The target, a bacterial nucleotidyltransferase domain protein: MPINEEILKIKDIILNSVDCERIYLFGSYAYGTPTADSDYDFYVVLKDDFPEKPIIAMEMINRSLMNFNTRMPIDVLANYKNRFEYRSSQPTIERKINKEGILLYG

The starting nanobody, numbered sequentially along its chain: QVQLVESGGGLVQAGGSLRLSCAASGYTSSIYAVGWFRQAPGKEREGVAAMYYKYELTLYADSVKGRFTISRDKGKNTVYLQMDSLKPEDTATYYCAAQSRLSRGLFWEQWGQGTQVTVSS

Predicted starting complex, target first:
């Protein structure tokens, strides 16, 4: 799946916003079926010692993306590494992301 | 706030089938995902199946793949778990749980009270 320049710019903005272990691209842009209504979907694996709750991390990232001009909606999920790994052991979206997402950072 | 109520549990012979229902009420437009979990006495609760609404994604535990099917009736705010080819090992209390769009999928934050499934040999 081609990683376009917008996706890479968003990844860099995320890296500058929060201290994280990994950034995944998931959803249609990762799995090869984007449509005109598709989002860019990112999952951020935060360090376990990240000092804020994951909801706050997502707010920090969204604030940093506020002025980024793109026609595509950007959806960002985040969780601590230990929670991501636990959920990856269960039938969850994290398992799908861990197995089939595109690792952009980490 | 969302409320979840399970139904459809019961006693069934091995090889049989049951369909569980998870009826959602309250602020149901906020639901991001519904999952089915189970817990047998003396064991940890485990995920069985999940449906993520935005992605139309369904996922299954390896132990139930090919035997269980999660589905949704959008008009009734109800998620189903069709359980076929049941085994004694499937005996457990089954719970449905929901993730909210407001929490961005961080937790399974709303839980039903559970429904018992017993599979006799």
């Amino acid at each position: 799946m081609p990683i376009n320049e917008e996706i890479l710019k968003i990844k860099d903005i995320i890296l500058n916003s929060v201290d994280c272990e990994r950034i995944y691209l998931f959803g249609s842009y990762a799995y090869g079926t984007p449509t005109a209504d598709s989002d860019y979907d990112f999952y951020v694996v935060l360090k376990d010692d990240f000092p804020e709750k994951p909801i706050i991390a997502m707010e920090m990232i969204n604030r940093s993306l506020m002025n980024f001009n793109t026609r595509m909606p950007i959806d960002v999920l985040a969780n601590y590494k230990n929670r991501f790994e636990y959920r990856s052991s269960q039938p969850t979206i994290e398992r799908k992301i861990n197995k089939e997402g595109i690792l952009l950072y980490g | 706030q969302v409320q979840l109520v399970e139904s459809g549990g019961g006693l069934v012979q091995a090889g049989g089938s049951l369909r569980l229902s998870c009826a959602a009420s309250g602020y149901t437009s906020s639901i991001y995902a519904v999952g089915w979990f189970r817990q047998a006495p003396g064991k940890e609760r485990e995920g069985v199946a999940a449906m993520y609404y935005k992605y139309e994604l369904t996922l299954y535990a390896d132990s139930v793949k090919g035997r269980f099917t999660i589905s949704r009736d959008k008009g009734k705010n109800t998620v189903y778990l069709q359980m076929d080819s049941l085994k004694p090992e499937d005996t457990a209390t089954y719970y449905c749980a929901a993730q909210s769009r407001l929490s961005r999928g961080l937790f399974w934050e709303q839980w039903g009270q559970g429904t018992q499934v017993t599979v006799s040999s």

The site on the target combined hydrophobic residues (Phe26, Ile55, Leu77, Ile93), an acidic cluster (Asp39, Asp41, Asp75), a loop running from Gln90 to Thr92, and the helical basic residues Arg83, Arg87 and Lys96. The nanobody engaged it mainly through CDR2 and CDR3. All structures and binding outcomes here were computed, and none was measured.

## Variant 1: L57D and L106W

Binder Leu57 lay against the target's Ile93 and Lys96, while Leu106 covered Pro54, Ile55 and Met58 and hydrogen-bonded to Arg87 through its backbone. Predicted binding was weaker. No reliable pose emerged, but charge or extra bulk may have suited these largely hydrophobic contacts poorly.

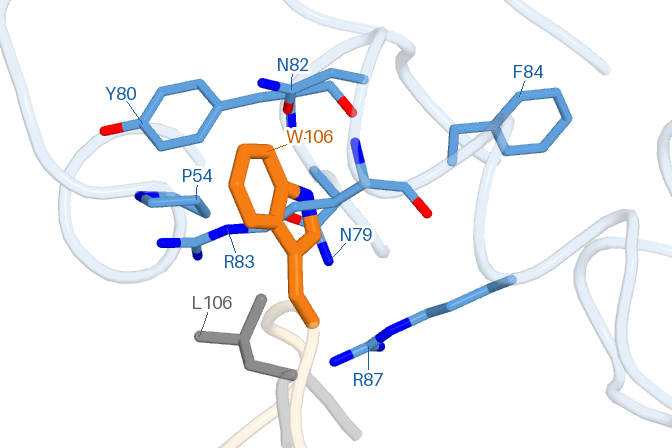
L106W overlaid on the earlier pose near target Pro54, Arg83 and Arg87, with the old side chain gray, the new one orange and target residues blue. Dashes in these pictures mark polar contacts in a single prediction; some don't hold up in repeat predictions, and the text doesn't count them.

## Variant 2: Y32M and A50L

Binder Tyr32 only grazed the target's Leu77, as Ala50 did Pro91. The calculation disfavored the pair. It could not place the nanobody with confidence, so the contacts offer no explanation.

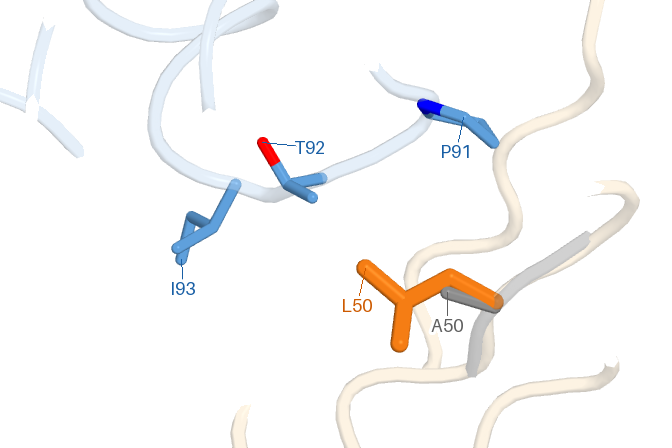
A50L overlaid on the earlier pose, with target Pro91, Thr92 and Ile93.

## Variant 3: Y55M and L59I

Binder Tyr55 packed against the target's Phe26 and Ile93 and hydrogen-bonded to Asp75; Leu59 rested on Pro91 and Thr92. These mutations were predicted to be strongly deleterious, and the pose became uncertain. Methionine lacks the ring and hydroxyl, and isoleucine branches closer to the backbone, so either could have spoiled the fit.

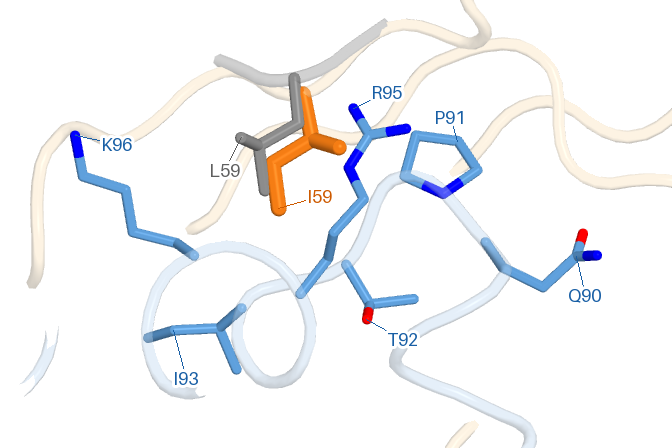
L59I overlaid on the earlier pose, with target Pro91, Thr92 and Lys96.

## Variant 4: K54E and Q99E

Binder Lys54 formed salt bridges with the target's Asp39, Asp41 and Asp75, whereas Gln99 only brushed Arg87. Predicted binding was much stronger, and this became the running best.

Glu99 gained a salt bridge to target Arg87, and Leu59 picked up Lys96. CDR3 also shifted its contacts: Leu106 gave up its backbone bond to Arg87 and now lay on target Arg83 and Tyr86, and Arg104 paired with Glu94. Glu54 sat close to the like charges of Asp39 and Asp75, which does not explain a gain. The new bridge may have outweighed that repulsion, but neither mutation was tested alone.

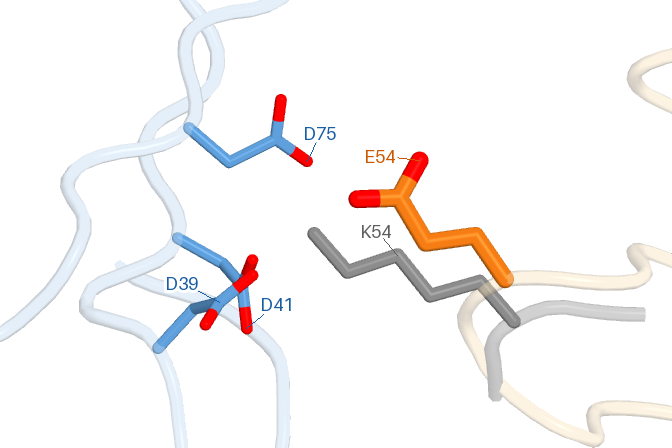
K54E beside target Asp39, Asp41 and Asp75.

## Variant 5: Y52T and R104A

Binder Tyr52 packed on the target's Thr92 and Ile93 and hydrogen-bonded to the Ile93 backbone. Arg104 bridged to target Glu94, though close to the positive Arg87. The pair was predicted to diminish binding sharply. No dependable pose remained, plausibly because both replacements were too short to keep these contacts.

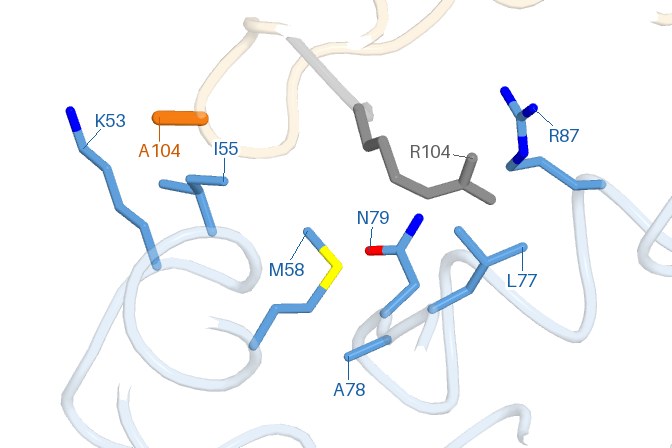
R104A overlaid on the earlier pose, with target Met58, Asn79 and Arg87.

## Variant 6: Y55F and G105S

Binder Tyr55 touched the target's Phe26, Leu77 and Ile93 and bonded to Asp75, while the Gly105 backbone bonded to Arg87. This variant was disfavored by the calculation. Phe55 kept Phe26 and Ile93 but lost Leu77 and the hydrogen bond. Ser105 merely skimmed Asn79, and Leu59 left Lys96. New CDR3 contacts with target Ile55 and Arg87 apparently did not compensate.

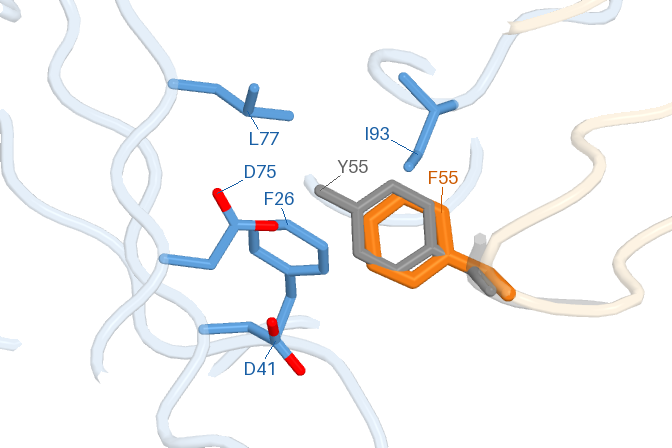
Y55F among target Phe26, Asp75, Leu77 and Ile93.

## Variant 7: Y52H and L106N

Binder Tyr52 held the target's Thr92 and Ile93, and Leu106 lay against Arg83 and Tyr86. Predicted binding was far weaker, with no trustworthy pose. Histidine cannot match tyrosine's reach and asparagine offers little nonpolar surface, so both contacts may have suffered.

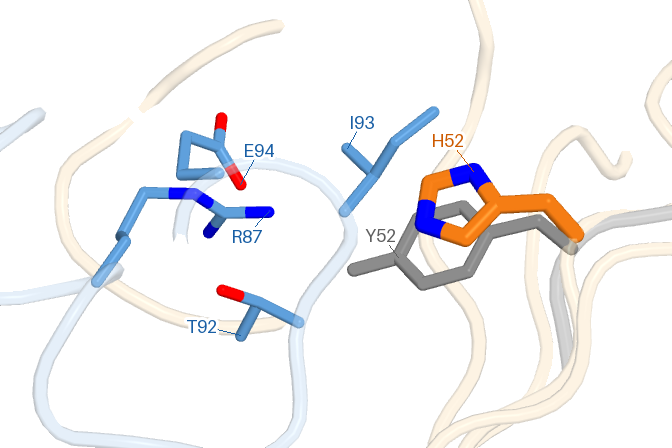
Y52H beside target Thr92, Ile93 and Glu94.

## Variant 8: Y52I and L106W

The same binder residues were replaced, Tyr52 on target Thr92 and Ile93, and Leu106 on Arg83 and Tyr86. The calculation strongly disfavored the result. Trp106 kept leucine's partners and added Asn82, but Ile52 scarcely reached Ile93, and Leu57 lost that contact too. Hydrophobicity alone seemed a poor substitute for tyrosine's ring and hydrogen bond.

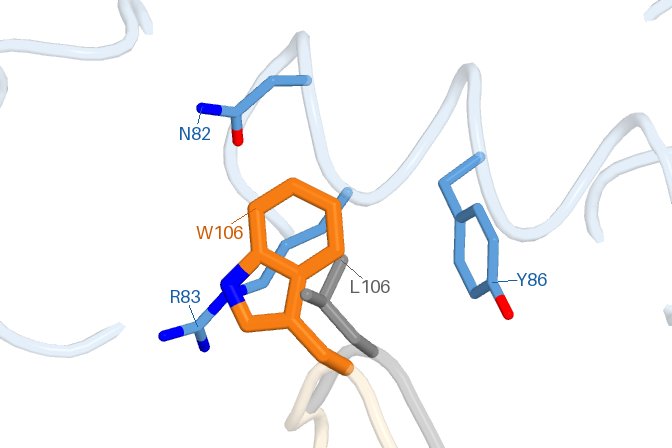
L106W with target Asn82, Arg83 and Tyr86.

## Variant 9: Y32F and S103E

Binder Tyr32 by now packed on the target's Leu77, and Ser103 had no consistent partner. The mutations were predicted to boost binding, and both were carried into the running best. Phe32 kept Leu77, suggesting that the hydroxyl was dispensable, while Glu103 formed a salt bridge with target Arg83. That bridge is the likelier source of the gain, although it was not isolated.

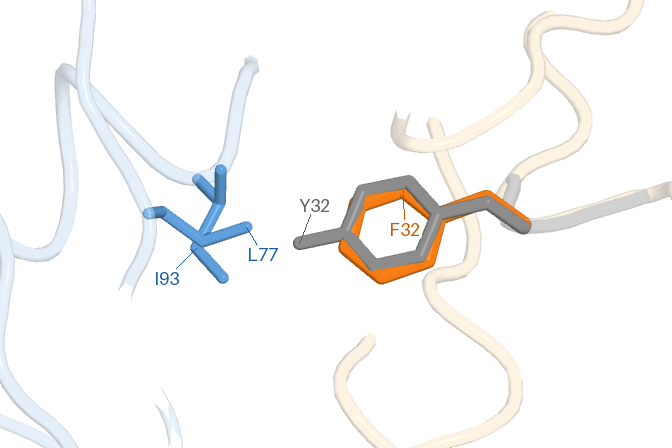
Y32F beside target Leu77 and Ile93.

## Variant 10: L57M and L106H

Binder Leu57 contacted the target's Ile93 and Lys96, and Leu106 contacted Arg83 and Tyr86. Together the mutations were predicted to be deleterious. Met57 kept both partners, but His106 traded its packing for a backbone hydrogen bond to target Arg87, perhaps a poor exchange.

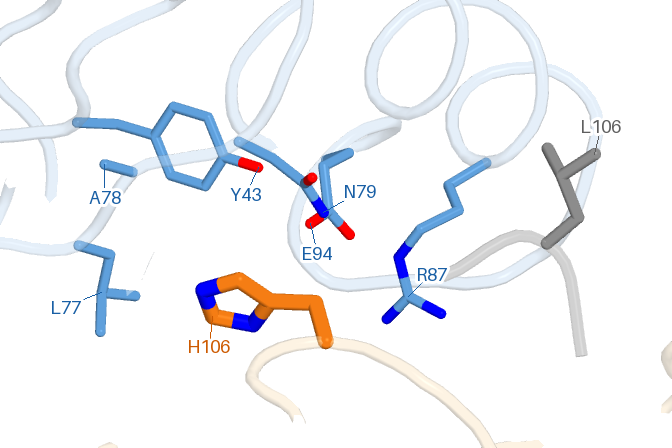
L106H near target Asn79, Arg87 and Glu94, with the old binder overlaid on the new pose.

## Variant 11: L57E and L59K

Binder Leu57 sat on the target's Ile93 and Lys96, beside Leu59 on Pro91, Thr92 and Lys96. Predicted binding fell steeply. Glu57 made a salt bridge with Lys96 but stopped packing on Ile93. Lys59 kept its contacts while bringing positive charge up to Lys96. Lost packing and repulsion probably outweighed the bridge.

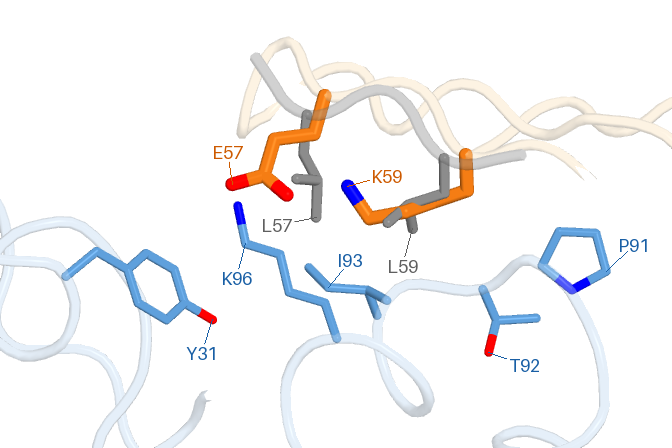
L57E and L59K with target Pro91, Thr92, Ile93 and Lys96.

## Variant 12: E103Q and G105I

Binder Glu103 paired with the target's Arg83, and the Gly105 backbone bonded to Arg87. The calculation disfavored this variant. Neutral Gln103 found no lasting partner, the Ile105 backbone bonded to Asn79 instead, and binder Arg101 lost its bridge to target Asp75. The missing charge could have mattered, as could a bulky side chain reshaping the loop.

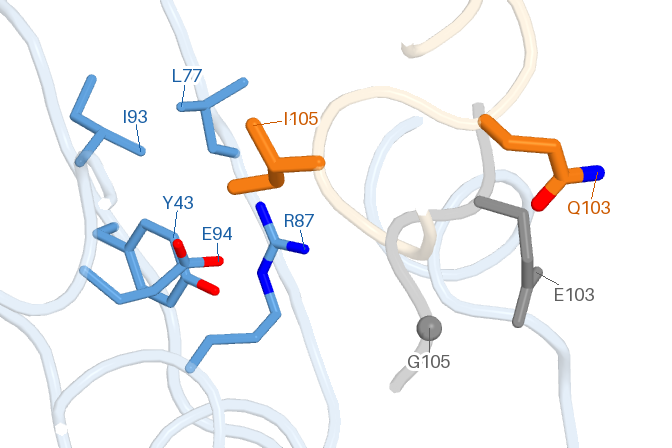
G105I and E103Q near target Tyr43, Arg87 and Glu94, with the old binder overlaid on the new pose.

## Variant 13: Y52D and L102E

Binder Tyr52 gripped the target's Thr92 and Ile93, and Leu102 packed on Ile55. The pair was predicted to be highly deleterious. Asp52 and Glu102 hardly touched Ile93 and Ile55, respectively, and the bridge from Arg101 to target Asp75 disappeared. Carboxylates were presumably ill suited to these hydrophobic partners.

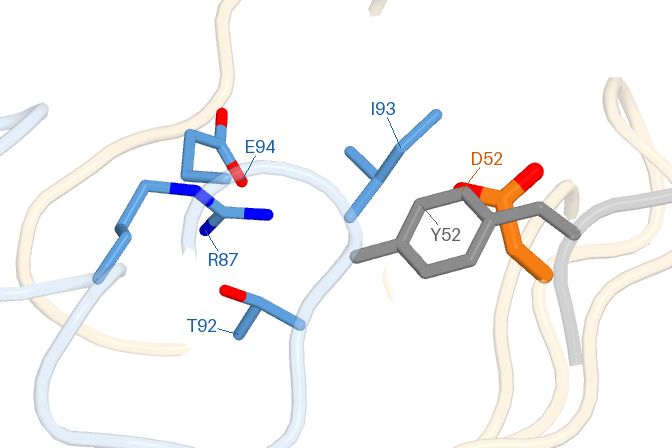
Y52D beside target Thr92, Ile93 and Glu94.

## Variant 14: F32K and R104Q

Binder Phe32 covered the target's Leu77. Arg104 now hydrogen-bonded to target Tyr43 and the Ala78 backbone, packed on Arg87, bridged to Glu94, and bonded through its own backbone to Asn79. Predicted binding was much weaker. Lys32 made no stable contact and Gln104 only brushed Pro54 and Arg83, so the loss probably reflected both a hydrophobic contact and a polar network coming apart.

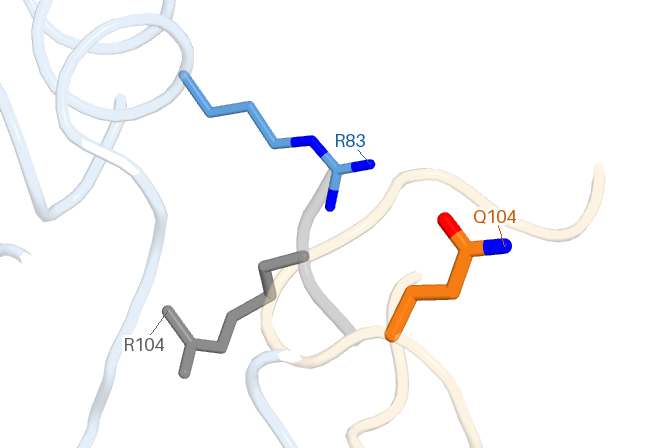
R104Q near target Arg83, with the old binder overlaid on the new pose.

## Variant 15: L57F and R104L

Binder Leu57 packed on the target's Ile93 and Lys96, while Arg104 tied together Tyr43, Ala78, Asn79, Arg87 and Glu94. These mutations were predicted to diminish binding. Phe57 kept its partners, though Tyr55 lost target Leu77. Leu104 preserved the Asn79 backbone bond and Arg87 packing, which may have softened the loss, but could not replace the guanidinium's polar interactions.

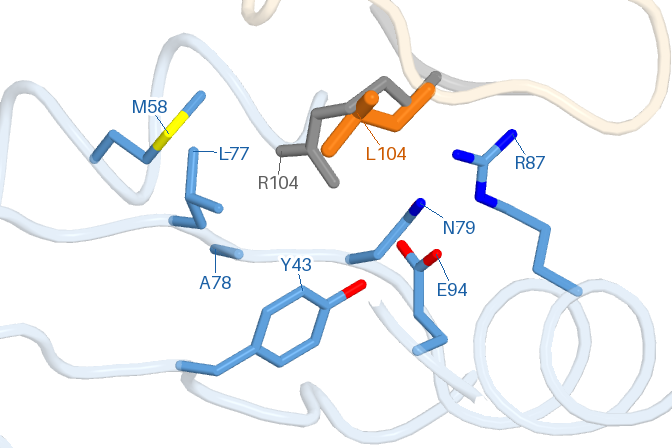
R104L among target Tyr43, Asn79, Arg87 and Glu94.

## Variant 16: L59N and L106W

Binder Leu59 spanned the target's Pro91, Thr92 and Lys96, and Leu106 lay on Arg83 and Tyr86. Predicted binding was weaker. Asn59 retained only Pro91, a loss apparently not repaid by Trp106 adding Asn82 or Tyr55 adding Asp41. The drop was milder than when L106W accompanied Y52I, hinting that losing Tyr52 was especially costly, though the backgrounds differed.

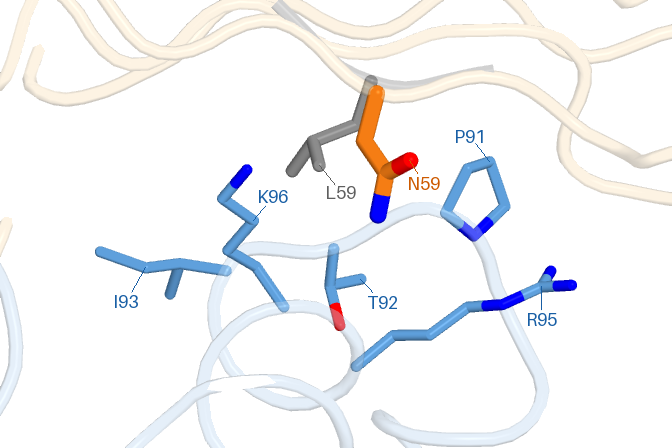
L59N with target Pro91, Thr92 and Lys96.

## Variant 17: R101Y and L106E

Binder Arg101 bridged to the target's Asp75 and hydrogen-bonded to the Val76 backbone; Leu106 packed on Arg83 and Tyr86. The variant was disfavored by the calculation. Tyr101 had no regular partner, and Glu106 exchanged packing for a salt bridge to Arg83. That bridge and new contacts from Arg104 and Gly105 seemingly fell short of replacing what was lost.

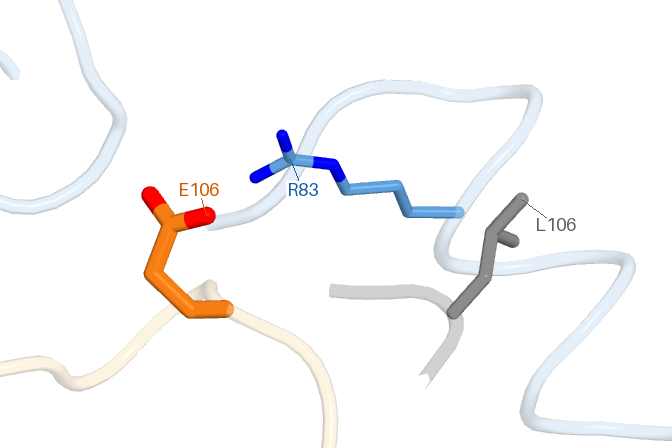
L106E near target Arg83, with the old binder overlaid on the new pose.

## What the predictions favor

The overall best was variant 9, carrying Y32F, K54E, Q99E and S103E. Its interface was modelled with confidence, and its predicted binding was much stronger than the starting nanobody's.

Its sequence: QVQLVESGGGLVQAGGSLRLSCAASGYTSSIFAVGWFRQAPGKEREGVAAMYYEYELTLYADSVKGRFTISRDKGKNTVYLQMDSLKPEDTATYYCAAESRLERGLFWEQWGQGTQVTVSS

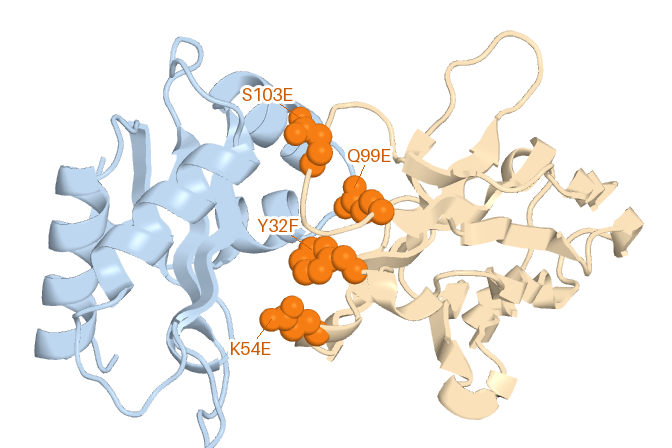
The final complex, with the target pale blue, the binder pale orange and the mutated side chains as orange spheres.

Mutations always came in pairs, so individual preferences remain inferences. In CDR2, the predictions favor tyrosines at binder positions 52 and 55, which pack on target Ile93 while hydrogen-bonding to its backbone and to Asp75, respectively. They also favor leucines at 57 and 59, covering the surface from Pro91 to Lys96. In CDR1, an aromatic ring at 32 suits target Leu77.

In CDR3, they favor glutamates at 99 and 103 opposite target Arg87 and Arg83, and arginines at 101 and 104 opposite Asp75 and Glu94. Glycine suits 105, and leucines at 102 and 106 suit target Ile55 and Tyr86. Binder Glu54 was carried along beside the acidic cluster, but its own value is unknown.

The changes to avoid are replacing Tyr52, which accompanied a large predicted loss every time, stripping the arginines of their polar contacts, and putting charge on hydrophobic contacts. New salt bridges appeared in favored variants when they came from residues with little previous contact, and in disfavored ones when they displaced leucine packing.